Interviewer: The target is an HTH OST-type domain-containing protein from Trichinella, possibly just one domain of it: MHIYHSNPRSHNPLHQRVYAVLKSFPSGATEPEFISEFKLHIRYDVPFKSYGFASLKDFIASAPNLYEIKW

The starting design is an 82-residue minibinder: SLEAYMNRLFGNYPGVRLRPRRPAPLGRLEREEARAAAEALADHRRAMRAARSRAERERVFDEHIRRIFAIDDEFDRRRRAQ

This is the structural model for those sequences.
């Protein structure tokens, strides 16, 4: 049986940063919570266009092993 | 801008909460892990407030990423040991 562990270097850099921010919210983060916290980390230079996401659904679907959604 | 891109990612889903996927909960270990992550965040916020340049902010953020994944690794090891 393999113990799967995602290699952080193999992850999309945006996912690495989003994951690190979300880890600090044990109950999950809403949009305002995430944006406020993410601004503390990166104000100027996040290349979101190079990642090609059109929607929240697409972003989450691109890394189903990293996230879960609570309604 | 960052805000505009993040609004495209989250903006149509105001009730949605995103959280890291976790292995099956182990109660006490999960709470200890959350505390370790919260402490890392507090340390990170202090370092970010002290950062005086973009290069310093980038280094501070990279260190935080490494620390968060080190916490993941440590608690994965502890769960396997139980």

Where do they meet?

Designer: The binder's short strand pairs with the target's backbone at Ala29, Glu68 and Lys70. Its second and third helices cover the target's face around Tyr19, Lys23 and His41, and its first lies near target Phe34. Every structure and outcome here is a computed prediction, with no laboratory measurement behind it.

Interviewer: What does L18R/R21I do?

Designer: It ranks lower than the start, with no reliable pose. The binder's Leu18, in the strand, originally rests against target Leu22 and Ile60. Putting a charge in that greasy spot is plausibly costly, though the loop replacement at 21 may contribute.

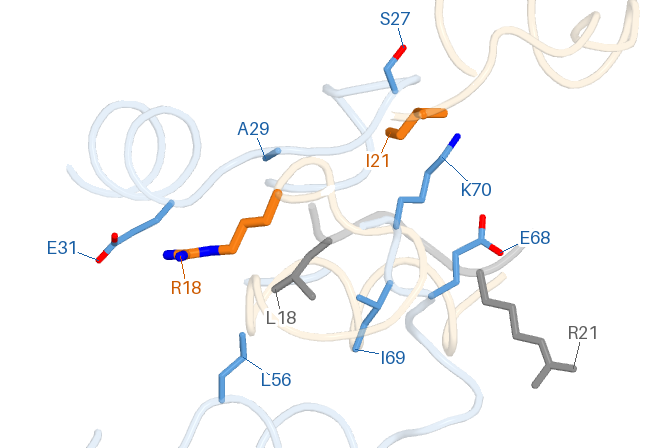
L18R/R21I laid onto the earlier pose near target Ala29, Leu56 and Glu68, with old side chains gray, new ones orange and target residues blue. Here and below, any dashes link polar atoms that lie close in one sampled model; some don't hold up in repeat predictions, and the text doesn't count them.

Interviewer: And R17M/H44A?

Designer: This variant is predicted to be neutral. Met17 keeps the strand's backbone pairing and its contact with target Gly28 through Thr30, but loses the salt bridge to target Glu33. In the second helix, Ala44 gives up a hydrogen bond to target His41. Neither lost interaction seems essential.

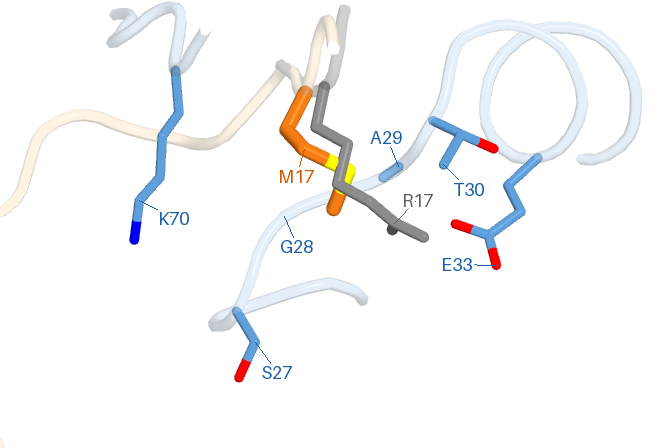
R17M beside target Gly28, Thr30 and Glu33.

Interviewer: How about R17H/D73E?

Designer: It is a poorer predicted binder, and its placement is uncertain. Binder Asp73 has no steady contact to lose at this stage. Histidine's ring may follow the target's surface less well than flexible arginine or methionine.

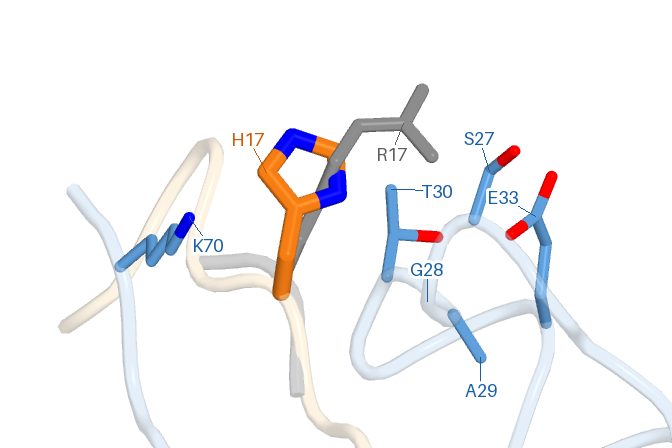
R17H near target Thr30, Glu33 and Lys70.

Interviewer: What comes of P20V/D43E?

Designer: It ranks much higher and becomes the best design so far. Val20 meets target Tyr19, Leu22 and Lys23, just as proline did, while helical position 43 has no steady partner either way. Valine generally suits strands and glutamate helices, but the contacts themselves leave the gain largely unexplained.

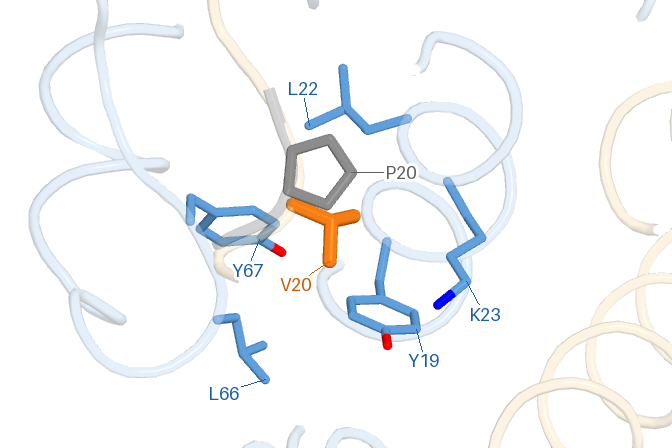
P20V against target Tyr19, Leu22 and Lys23.

Interviewer: With both carried forward, what about Y13F/E33R?

Designer: That is computed to be strongly unfavorable, and no dependable pose emerges. The binder's Tyr13 only grazes the target, but its Glu33, in the second helix, forms a salt bridge with target Lys23. Arginine there would probably turn attraction into repulsion.

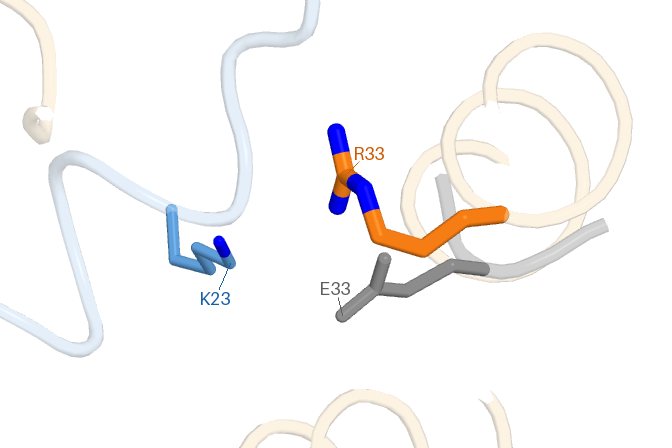
E33R beside target Lys23.

Interviewer: And N7H/D73S?

Designer: The variant ranks lower. In the best design so far, the third helix's Asp73 pairs with target Arg9, and uncharged serine drops that link, a possible cause. His7, in the first helix, merely brushes target Glu31.

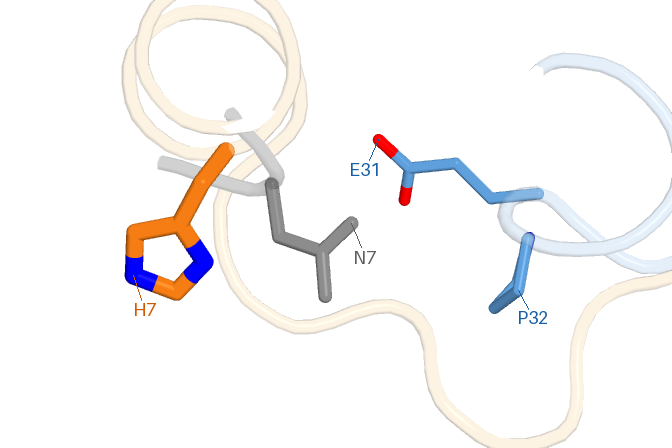
N7H near target Glu31 and Pro32.

Interviewer: How does E58Q/D72Y fare?

Designer: It is a far poorer predicted binder, without a trustworthy pose. Both replacements remove acids from the third helix: Glu58 pairs with target Arg17, while Asp72 bridges to target Lys23 and hydrogen-bonds to target Tyr19. This basic surface likely prefers negative partners.

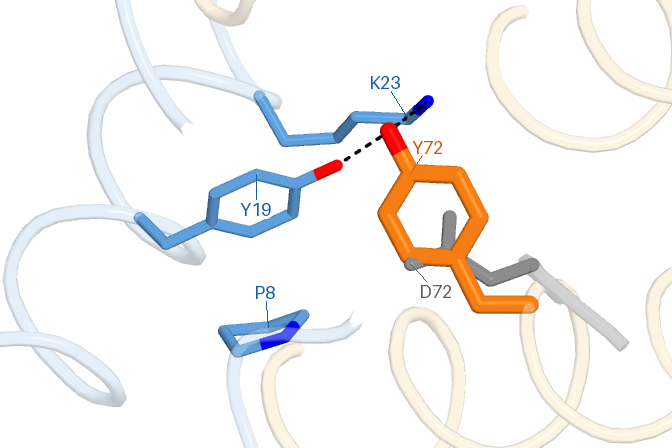
D72Y near target Pro8, Tyr19 and Lys23.

Interviewer: What about L9I/E33Q?

Designer: It is predicted to be deleterious. Ile9, in the first helix, gains contact with target Trp71, but Gln33 hardly reaches target Lys23. The missing salt bridge may outweigh the new hydrophobic contact.

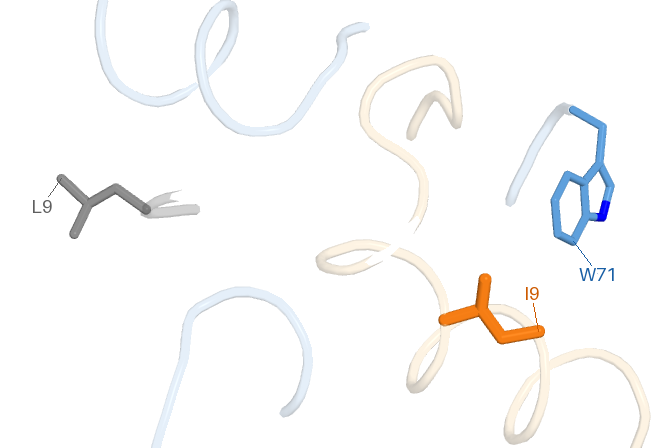
L9I near target Trp71, with the old binder laid onto the new pose.

Interviewer: And A70W/D72Y?

Designer: It ranks far lower, with no convincing pose. Binder Ala70 only skims target Arg9, and tryptophan adds considerable bulk. Both variants containing Tyr72 fare badly, which points toward the loss of Asp72's polar contacts without isolating it.

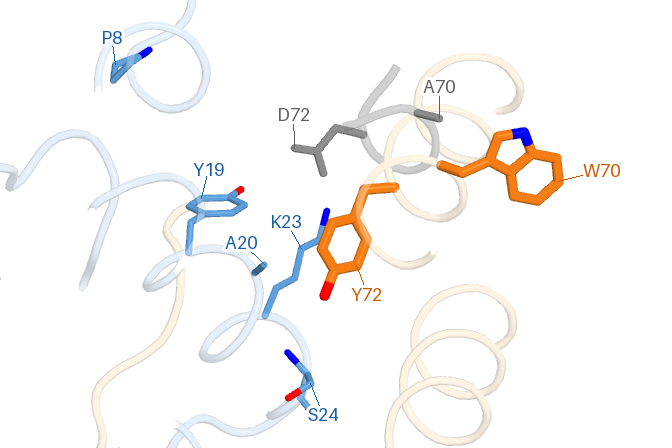
A70W/D72Y near target Tyr19, Ala20 and Lys23.

Interviewer: What happens with A37V/F61L?

Designer: This pair is computed to be unfavorable. In the third helix, Leu61 keeps target Arg17 and Ile42 but loses Val21 and Phe38, suggesting it underfills the ring's space. In the second, Val37 touches target Lys23 and Ser24 but lacks alanine's backbone hydrogen bond to the latter.

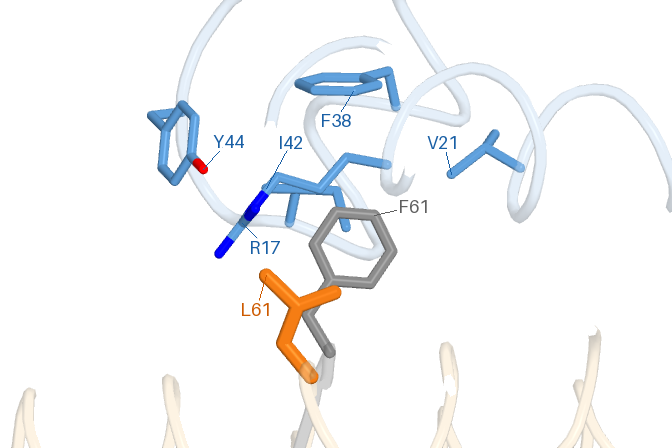
F61L among target Arg17, Val21, Phe38 and Ile42.

Interviewer: And E33Q/A34G?

Designer: The result is a poorer predicted binder. Gln33 lets go of target Lys23, and Gly34 lacks the methyl group that touched target Pro26. Glycine may also loosen the binder's helix.

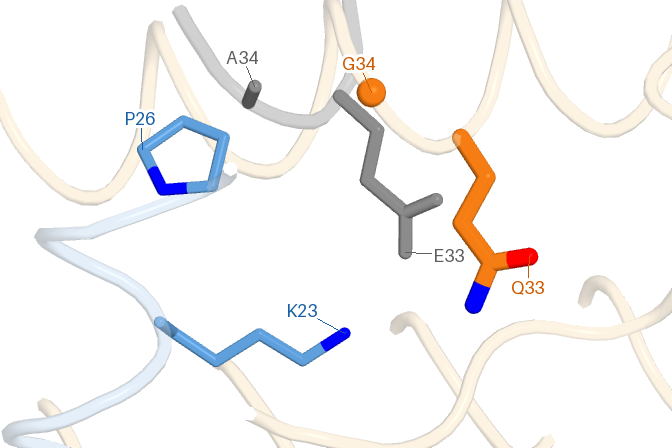
E33Q/A34G near target Lys23 and Pro26.

Interviewer: What does R21K/I65T do?

Designer: It is predicted to be strongly beneficial, making it the best design so far. Lys21, just past the strand, keeps a hydrogen bond to the backbone of target Pro64 and lies along Asn65 through Glu68, though arginine's salt bridge to Glu68 goes. In the third helix, Thr65 meets target Gln16 instead of Arg17. The first helix also gains contacts with target Ile60, Pro64 and Tyr67. That seating may explain the gain, but neither replacement can be credited alone.

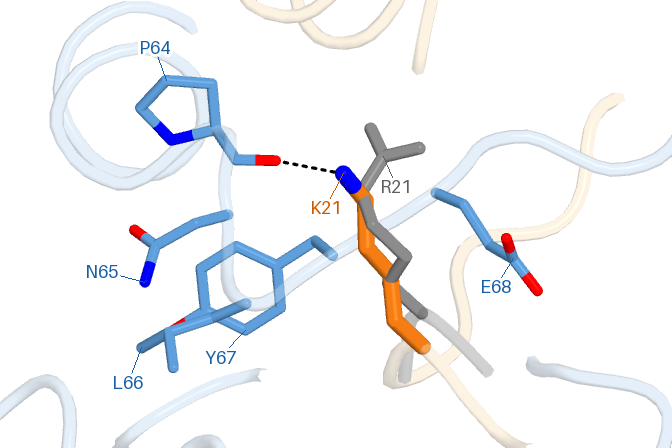
R21K along target Pro64 through Glu68.

Interviewer: Building on that, how is P14L/H64N?

Designer: It ranks much lower, and the pose shifts. Asn64, in the third helix, loses histidine's hydrogen bond to the backbone of target Ala20, perhaps being too short. Binder Pro14 scarcely touches the target but may hold its loop in shape. The first helix's recent contacts disappear too.

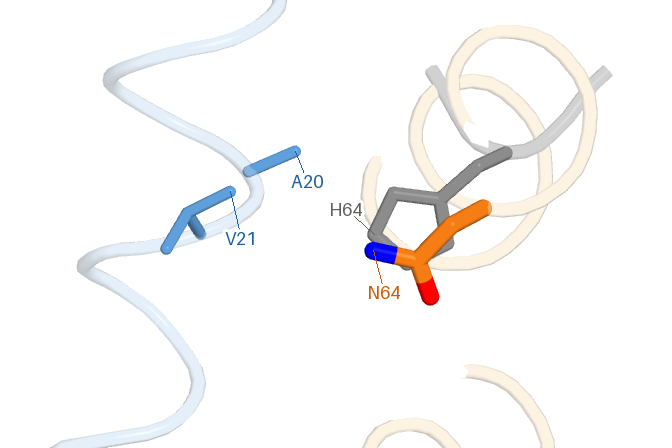
H64N near target Ala20 and Val21.

Interviewer: And L18V/L41Y?

Designer: It ranks about level, so neither replacement is kept. Val18 retains target Leu22, Ile60 and Tyr67 but loses Phe34. Tyr41, in the second helix, additionally reaches target Val21 and Ile42 and hydrogen-bonds to Glu37. The effects may cancel, or both may be small.

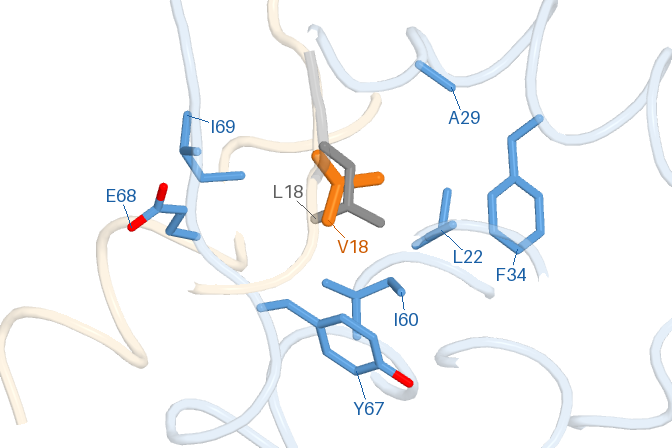
L18V among target Leu22, Phe34, Ile60 and Tyr67.

Interviewer: What about L9Q/R19E?

Designer: It is computed to be unfavorable. The strand's Glu19 trades a salt bridge with target Glu68 for one with Lys70, and loses a hydrogen bond to the backbone of target Pro26. Polar Gln9 leaves target Trp71, and other first-helix contacts go. The new charge pair apparently cannot compensate.

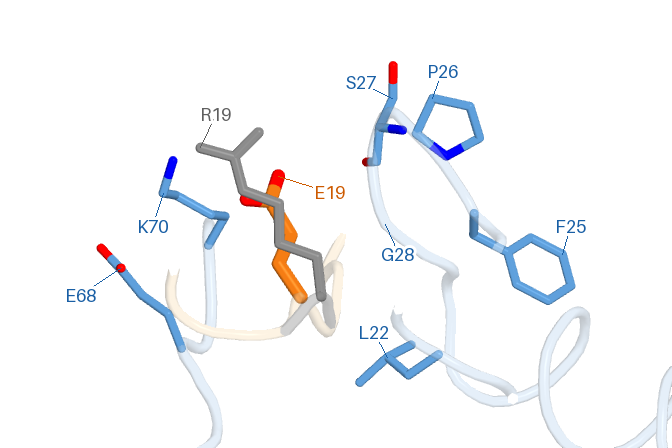
R19E near target Pro26, Glu68 and Lys70.

Interviewer: And S1V/R8K?

Designer: This variant is a much poorer predicted binder. Binder Arg8 pairs with target Asp58 and leans on Ala61, whereas lysine does neither, so charge alone seems insufficient. Val1 loses a faint contact with target Pro64, and the first helix leaves its place.

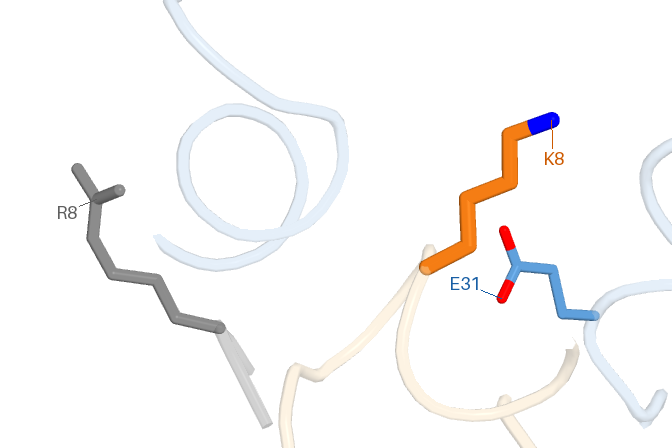
R8K near target Glu31, with the old binder laid onto the new pose.

Interviewer: How does V20I/K21I turn out?

Designer: It is predicted to be strongly deleterious. Ile20 keeps valine's neighbors, but Ile21 cannot make lysine's side-chain hydrogen bond to target Pro64. The first helix loses that same target residue, so the two contacts may be coupled.

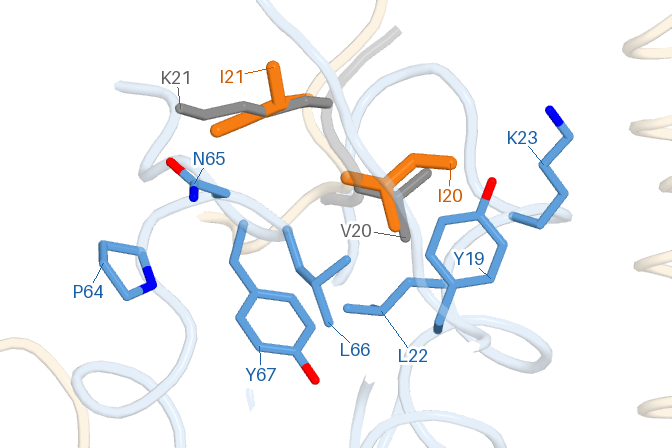
V20I/K21I near target Tyr19, Leu22 and Pro64.

Interviewer: And E3W/R17L?

Designer: It ranks far lower. Leu17 loses target Thr30 and Glu33 and the hydrogen bond to Gly28. Since methionine was tolerated without those polar links, suspicion falls on leucine's branched shape or on Trp3, which finds no steady partner as the first helix sheds contacts.

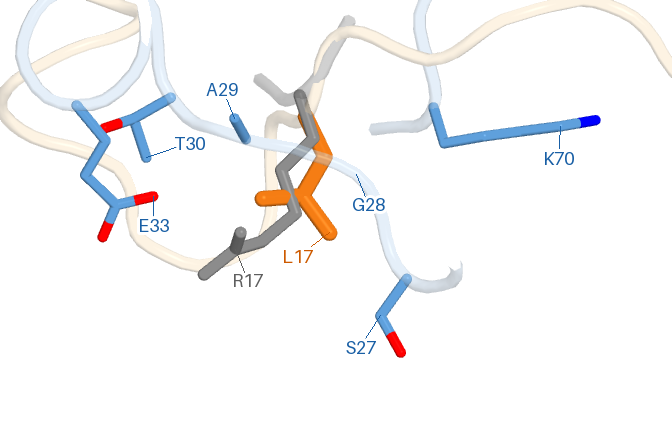
R17L beside target Gly28, Thr30 and Glu33.

Interviewer: What about A4E/R22V?

Designer: It is computed to be very unfavorable, with a shifted pose. Binder Ala4 nestles against target Ala61 and Pro64, where a larger, charged glutamate probably cannot fit. In the loop, Val22 loses arginine's contact with target Pro26.

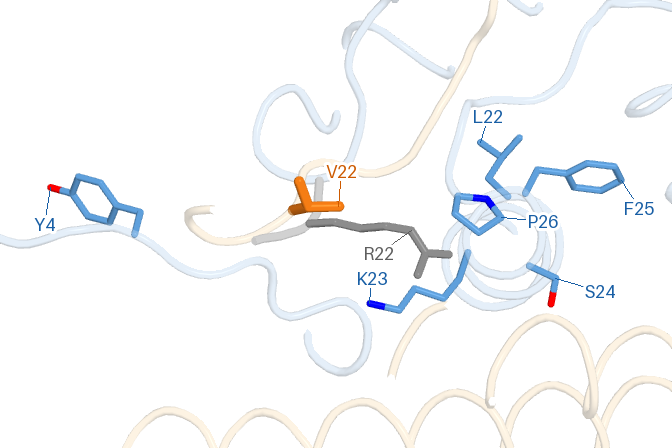
R22V near target Tyr4 and Pro26.

Interviewer: Which design is best overall?

Designer: The one carrying P20V/R21K/D43E/I65T, a far better predicted binder than the start, with a confidently modelled interface: SLEAYMNRLFGNYPGVRLRVKRPAPLGRLEREEARAAAEALAEHRRAMRAARSRAERERVFDEHTRRIFAIDDEFDRRRRAQ

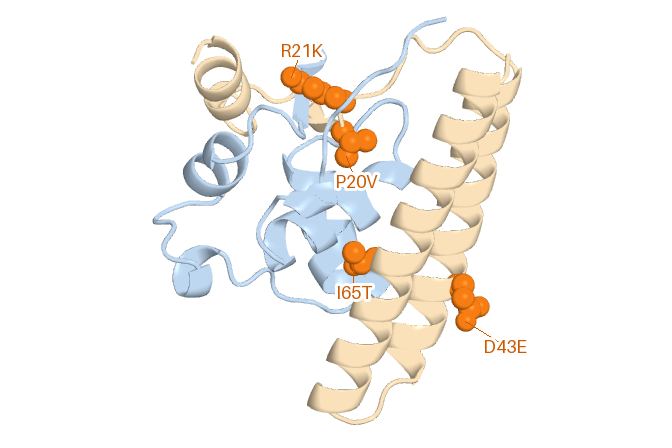
The final complex, with the target pale blue, the binder pale orange and side chains differing from the start as orange spheres.

Interviewer: So what does this target want?

Designer: With the caution that replacements came in pairs, the predictions favor a backbone-paired binder strand with a long, flexible side chain at 17, a hydrophobic one at 18, arginine at 19 and valine at 20, followed by lysine at 21 reaching the target's backbone. They favor acids at binder positions 33, 58, 72 and 73, facing target Lys23, Arg17 and Arg9, along with phenylalanine at 61 and histidine at 64. The first helix does best with small Ala4 against target Pro64 and Arg8 paired with target Asp58. They disfavor burying a charge at 18, neutralizing or reversing those acids, placing isoleucine at 21 and dislodging the first helix.